The target was the Core-binding (CB) domain-containing protein, possibly a single domain of it.

Target sequence: MGIRKRKLTESMKLIVACYSRDQWQQLLATADDSKDLESTWEEWRENVDMWIATLKSAGADITEVSIDVDDFIEYCRIHNLPNNAETRSEYVTRIIRESA

Starting nanobody, numbered sequentially along the chain: QVKLEESGGGLVQAGGSLRLSCAASGSTSTLVTMGWFRQAPGKEREFVADIRLSDGITYYADSVKGRFTIYRDNYKNTVYLQMNSLKPEDTAVYYCNAASKLFEVIYWGQGTQVTVSS

Here is the predicted structure of the unmutated complex.
Amino acid sequence: MGIRKRKLTESMKLIVACYSRDQWQQLLATADDSKDLESTWEEWRENVDMWIATLKSAGADITEVSIDVDDFIEYCRIHNLPNNAETRSEYVTRIIRESA
Amino acid sequence: QVKLEESGGGLVQAGGSLRLSCAASGSTSTLVTMGWFRQAPGKEREFVADIRLSDGITYYADSVKGRFTIYRDNYKNTVYLQMNSLKPEDTAVYYCNAASKLFEVIYWGQGTQVTVSS
């Protein structure tokens, strides 16, 4: 009944959205929920890196997807959606749909 | 963390129907969408359908429109894929996925085999 690393014949595959410094600054300037976001890119990068490390230690295979905030803002405008975390998550699923 | 568990796959004759289920457990309050991709042998994984959990809006690949229906259980973080008028080309491993608003991560299940014989 011990907790052990499993053989990774079928690893957990996860996709994580990632932002460059310039993209993070643009997100902070435009998001409806900016007060709930990390105020600097460095803080966000450190938080997401810690979270990724936790997932990797549990056996996850992580793929990072770069986010273009201009494209995301246009997505919000076209679909009349709020610029918030729910919409960002849905936008990432749209990227996955189109890249498949 | 979130775990996804698929069920309902199997062998069915062409023209038949199957219903797939995907149950999410763990930190499910952060989930935004759930959906399905499939992968046939020797082919790339392709989108099938997904649903936005907050309002139930659905999206379908053109190849399955009119034959497949995705829907959700209101209180259980479970989604279903009703597959009707099945064709041999629908044969694939079907993978559930779920998108979380926490760092916009996407989780994947282990897959369930669907085999459609003529």

Nothing was measured: all structures and effects on binding are computed predictions.

## Trial 1

Leu102Phe + Ile106Leu likely weakened engagement with the target. In the binder's CDR3, Leu102 had rested against target Trp51, while Ile106 made a backbone hydrogen bond to target Ile15 and touched helix residues Val92, Thr93 and Ile96. The variant could not be placed reliably. Both mutations kept hydrophobic character, so shape may have mattered.

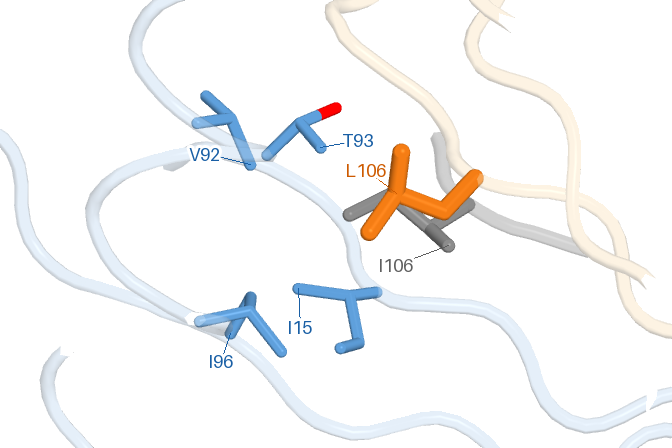
Ile106Leu beside target Ile15, Val92, Thr93 and Ile96, with the old side chain gray, the new one orange and target residues blue. Here and below, any dashes link polar atoms that lie close in one sampled model; the text goes by what most predictions agree on, which may be fewer bonds.

## Trial 2

Leu102Tyr + Val105Trp was predicted to bind more loosely than the parent sequence. Binder Val105 had sat against target strand residues Leu14 and Val16 and, like Leu102, against the target's Trp51. Two aromatic rings may have crowded this space, although the variant's placement was too uncertain to tell.

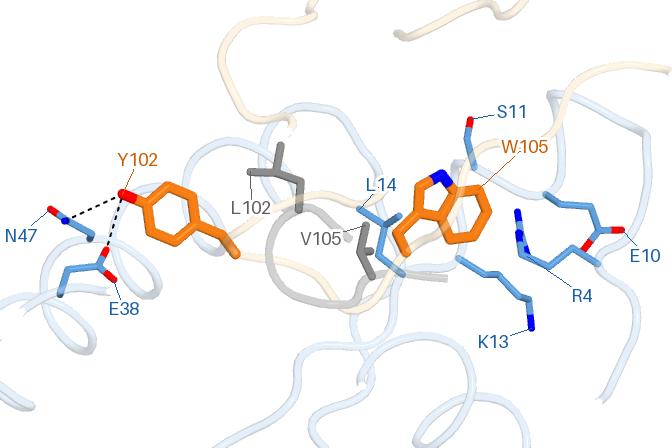
Leu102Tyr and Val105Trp, with target residues including Lys13, Leu14 and Asn47.

## Trial 3

Leu102Glu + Glu104Arg seemed to hurt predicted binding. Binder Glu104 had formed a salt bridge with target Arg88 and touched the target's Ala17, Ser89 and Val92. No dependable complex emerged. Arginine would be expected to repel Arg88, and glutamate would replace a hydrophobic contact at 102 with a charge.

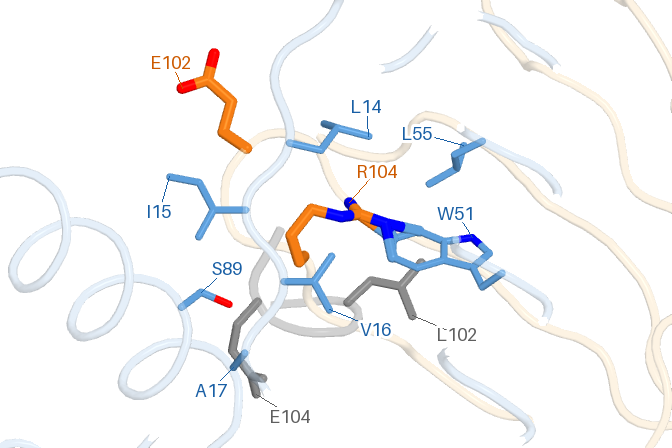
Leu102Glu and Glu104Arg, with target residues including Val16, Trp51 and Ser89.

## Trial 4

With Ile106Trp + Tyr107Ile, predicted engagement fell. The first mutation put a double ring between the target's strand and helix, and the second removed the binder ring that had lain against target Leu14. The binding mode became uncertain, leaving the cause unresolved.

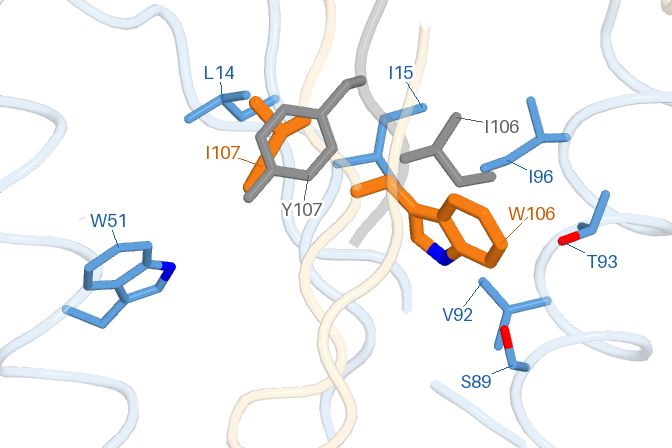
Ile106Trp and Tyr107Ile, with target residues including Leu14, Ile15 and Ile96.

## Trial 5

Ser100Ala + Ile106Leu likely made a looser binder than the parent sequence. Binder Ser100, in CDR3, had hydrogen-bonded through its backbone to target Ser89, a bond alanine could in principle keep. The variant had no reliable placement. Sharing Ile106Leu with trial 1 made that mutation suspect, though it was never tested alone.

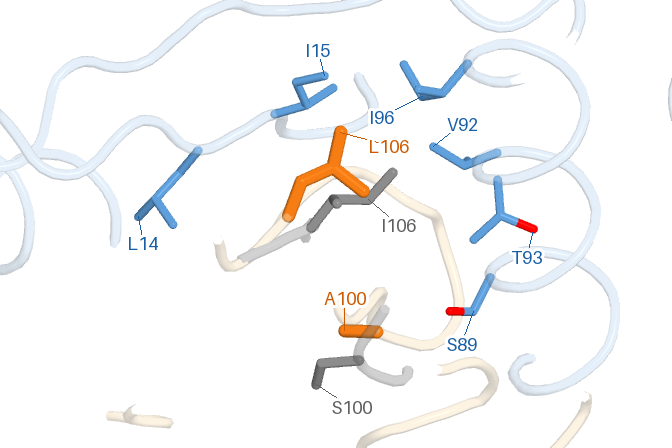
Ser100Ala and Ile106Leu laid onto the parent's pose, near target Ile15, Ser89 and Val92.

## Trial 6

Lys101Leu + Glu104Arg appeared to harm predicted binding. Binder Lys101 had touched target Ala85, and the new contacts could not be established. As in trial 3, reversing the charge that paired with target Arg88 was a plausible cause, though losing the lysine may also have contributed.

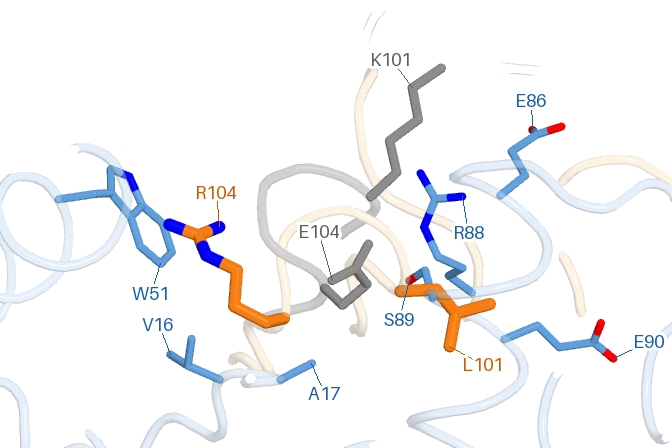
Lys101Leu and Glu104Arg laid onto the parent's pose, near target Glu86, Arg88 and Ser89.

## Trial 7

Engagement likely faded with Val105Phe + Ile106Trp. These mutations enlarged neighboring binder residues where CDR3 ran along the target's Leu14 to Val16 strand. No convincing complex was found. As in trial 2, extra bulk at 105 may have kept the backbones apart.

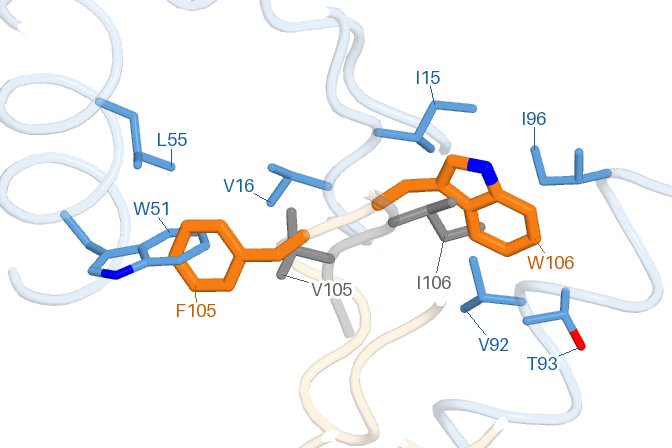
Val105Phe and Ile106Trp laid onto the parent's pose, near target Ile15, Val16, Trp51 and Ile96.

## Trial 8

Asp50Arg + Ile106Val was expected to loosen binding. Binder Asp50, in CDR2, had formed a salt bridge with target Arg97. The variant's position was uncertain, but the mutations would set like charges together and shorten the side chain reaching target Val92 and Ile96.

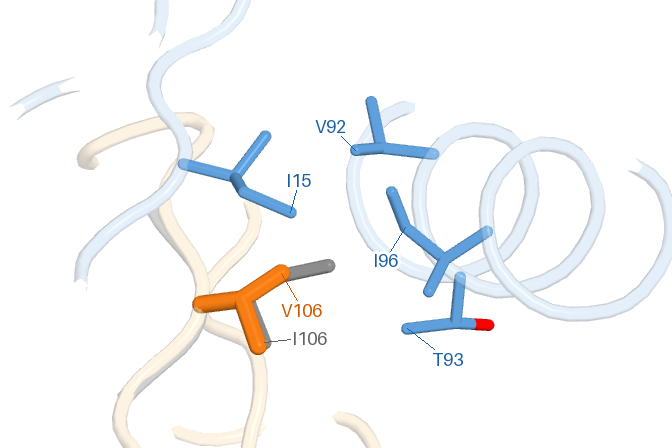
Ile106Val laid onto the parent's pose, near target Ile15, Val92, Thr93 and Ile96.

## Trial 9

Phe103Leu + Val105Ile seemed detrimental to predicted binding. Binder Phe103 had covered target Asn47, Val48 and Trp51. Leucine gave up its flat ring, while isoleucine added bulk at 105. Either might have spoiled the fit around the target's tryptophan, but no trustworthy placement was obtained.

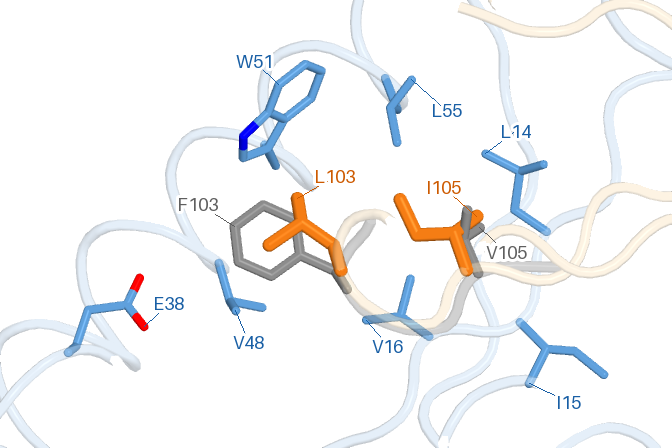
Phe103Leu and Val105Ile, with target residues including Leu14, Val48 and Trp51.

## Trial 10

Arg52Lys + Ile57Ser likely strengthened engagement, and the variant became the parent sequence. In CDR2, Arg52 had made a salt bridge with target Glu90. Lys52 kept it and added another to target Glu86, suggesting that a flexible amine suited this acidic helix face.

Binder position 57 had no lasting target contact before or after, and framework residue Trp108 gained a backbone hydrogen bond with target Lys13. Neither mutation could be credited alone.

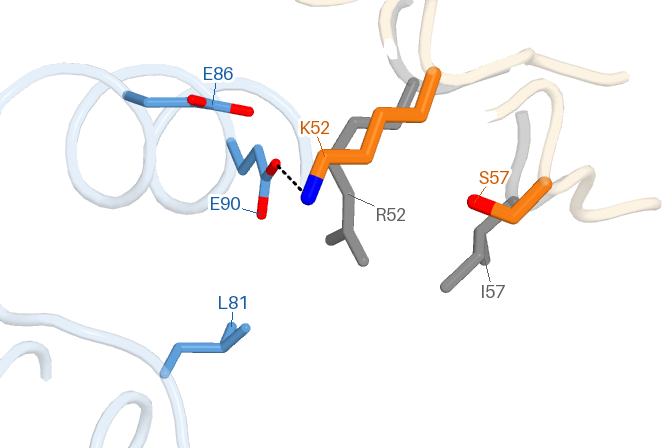
Arg52Lys and Ile57Ser, with target Leu81, Glu86 and Glu90.

## Trial 11

Phe103His + Ile106Tyr was predicted to bind far more loosely than the new parent sequence. Binder Phe103 had touched target Trp44, Asn47, Val48 and Trp51, and Ile106 had lain against target Val92 and Ile96. Both mutations brought polar groups to largely hydrophobic surfaces, but without a credible complex the drop remained unexplained.

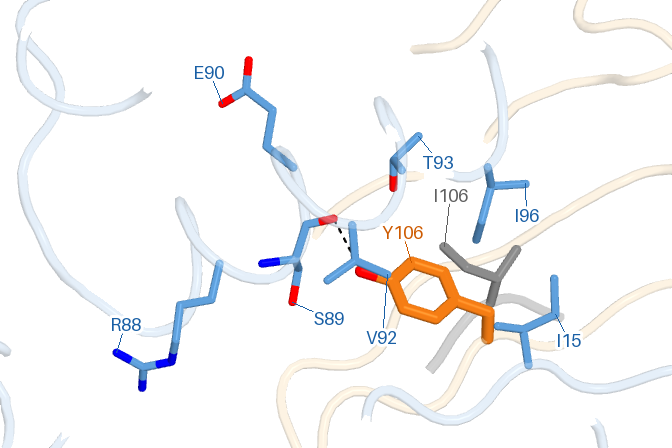
Ile106Tyr, with target residues including Ile15, Val92, Thr93 and Ile96.

## Trial 12

Phe103His + Val105Ala seemed to help predicted binding, and both were carried forward. Binder His103 kept target Val48 and Trp51 but lost Trp44 and Asn47. Where Val105 had pressed against target Leu14 and Trp51, Ala105 only grazed them, along with Ile15 and Val16. Binder Lys101 also lost contact with target Glu86.

These lighter contacts did not explain the gain. Since every larger residue tried at 105 had accompanied a decline, alanine may have eased crowding.

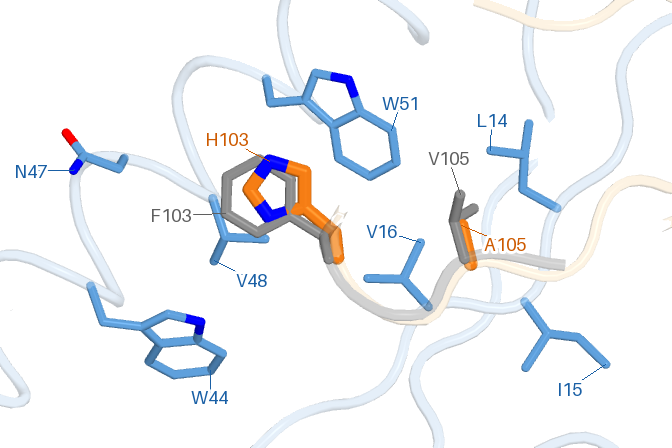
Phe103His and Val105Ala, with target residues including Leu14, Val48 and Trp51.

## Trial 13

Ser54Gly + Tyr59Ser likely reduced engagement. In CDR2, Ser54 had brushed target Glu86, whereas glycine made no lasting contact. Binder Tyr59 had lain against target Arg97, which serine scarcely reached, and framework Phe37 lost target Ala100. An aromatic ring can support arginine's flat charged group, so its removal plausibly contributed.

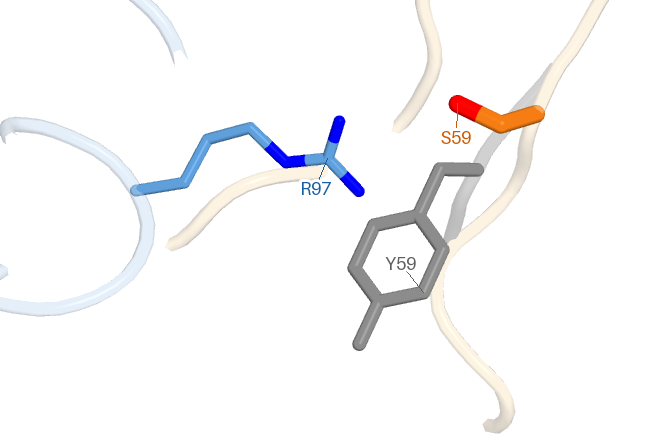
Tyr59Ser beside target Arg97.

## Trial 14

Lys101His + His103Met likely made a much looser binder than the parent sequence. The mutations replaced the binder's lysine at target Ala85 and its ring at target Val48 and Trp51. The variant could not be positioned reliably. Flexible methionine may have matched the target's tryptophan less well than a ring.

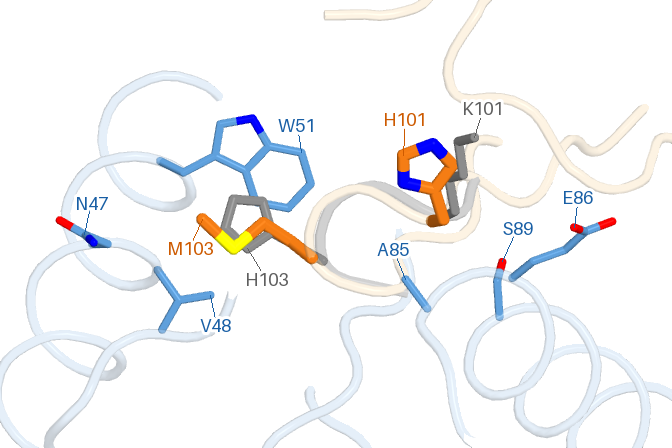
Lys101His and His103Met, with target residues including Val48, Trp51 and Ala85.

## Trial 15

Ser54Asn + Ile106Tyr appeared to improve predicted binding, and this variant became the parent sequence. Binder Asn54, longer than serine, turned a glancing contact with target Glu86 into a hydrogen bond. Tyr106 kept the backbone bond to target Ile15 and the contact with Ile96, exchanging target Val92 for contacts with Ile15 and Thr93. In the framework, Gln1 gained target Met12 and Gln110 gained target Glu10, while Trp108 lost target Ile15.

His103 and Tyr106 had fared badly together in trial 11. Here they were joined by Ala105 and Asn54, so their effect apparently depended on one or both of those residues.

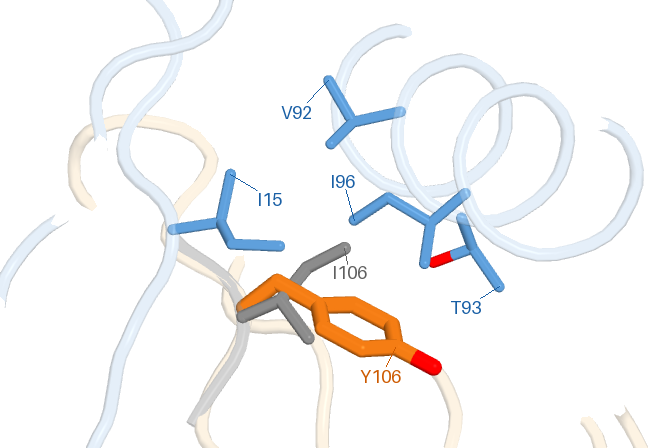
Ile106Tyr beside target Ile15, Val92, Thr93 and Ile96.

## Trial 16

With Val32Tyr + His103Trp, predicted engagement dropped sharply. Binder Val32, in CDR1, had sat against target Glu86 and Ser89, and His103 against target Val48 and Trp51. Both replacements were larger and may have overfilled these sites, though the variant's placement was too doubtful to show it.

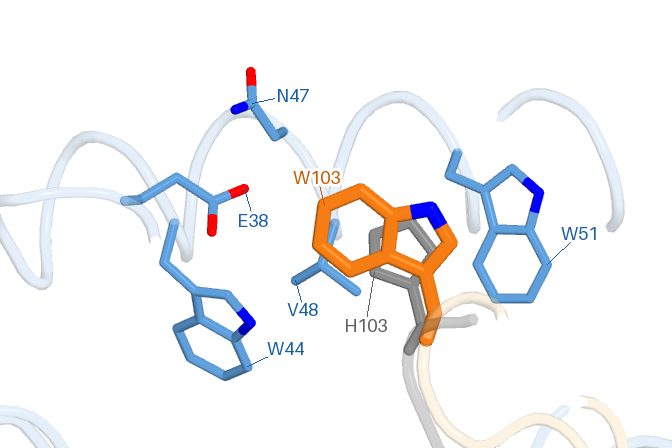
His103Trp, with target residues including Trp44, Val48 and Trp51.

## Trial 17

Val32Gly + Tyr107Val was predicted to bind more loosely than the parent sequence. Binder Val32 had touched target Glu86 and Ser89, and Tyr107 had touched target Leu14. Neither smaller replacement held a lasting contact, and the binder sat differently, suggesting that one or both original side chains helped orient it.

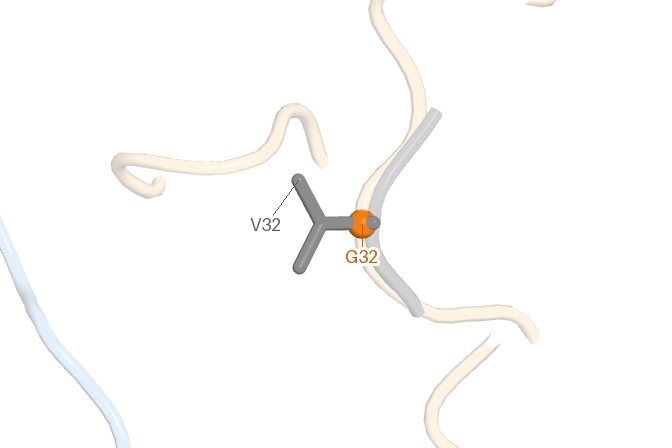
Val32Gly, with the old binder laid onto the new pose and no target residue near enough to draw.

## Trial 18

Lys52His + Ser100Thr seemed to hurt predicted binding severely. The binder adopted another orientation, with His52 against target Leu14 and Thr100 making no lasting contact. The salt bridge to target Glu90 and the backbone bond to target Ser89 were gone. Shorter, mostly neutral histidine was probably a poor substitute for lysine, and threonine's branch may have disturbed CDR3.

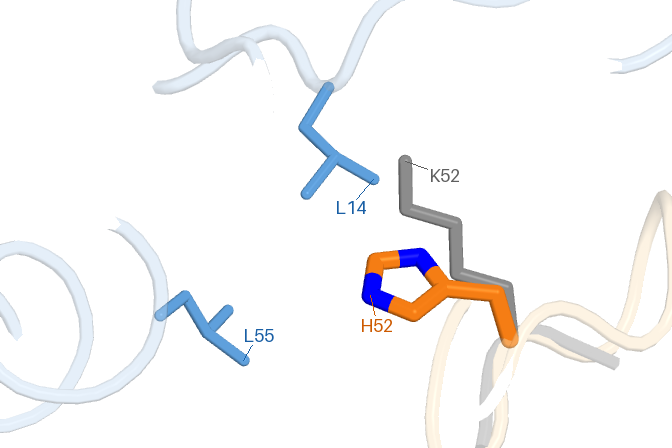
Lys52His, with the old binder laid onto the new pose, near target Leu14 and Leu55.

## Final design

The best design came from trial 15 and carried Arg52Lys + Ser54Asn + Ile57Ser + Phe103His + Val105Ala + Ile106Tyr. It was predicted to bind far better than the starting nanobody, with moderate confidence in its interface.

Final sequence: QVKLEESGGGLVQAGGSLRLSCAASGSTSTLVTMGWFRQAPGKEREFVADIKLNDGSTYYADSVKGRFTIYRDNYKNTVYLQMNSLKPEDTAVYYCNAASKLHEAYYWGQGTQVTVSS

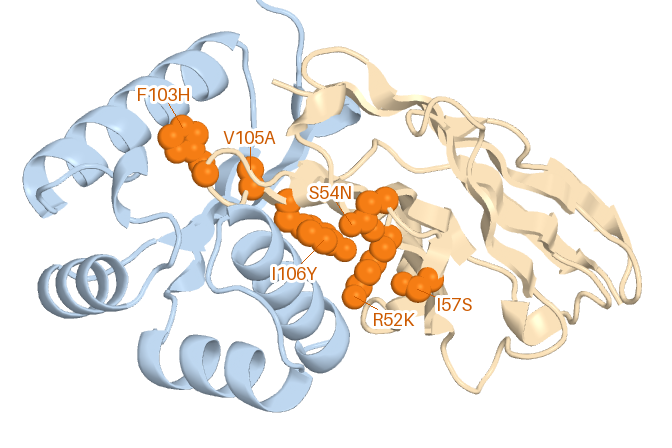
The final complex, with the target pale blue, the binder pale orange and side chains differing from the start as orange spheres.

## What the predictions favored

The predictions favored a binder that paired its backbone with the target's strand, through binder 106 to target Ile15 and binder 108 to target Lys13. Along this stretch they favored a compact ring at 103 against target Val48 and Trp51, a small alanine at 105, and tyrosine at 107 against target Leu14. Tyrosine at 106 covered target Ile15, Thr93 and Ile96, but was favored only alongside binder Ala105 and Asn54.

Along the target's helix, they favored complementary charges: binder Glu104 for target Arg88, Lys52 for target Glu90, and Asp50, supported by Tyr59, for target Arg97. Binder Asn54 supplied a hydrogen bond to target Glu86, while Val32 and Ser100 sat at target Ser89.

They disfavored variants with reversed charges at binder 50 or 104, a neutral residue at 52, more bulk at 105, replacements for Leu102 or Lys101, or loss of the rings at 59, 103 or 107. Because every mutation came in a pair, these position-by-position preferences remained inferences.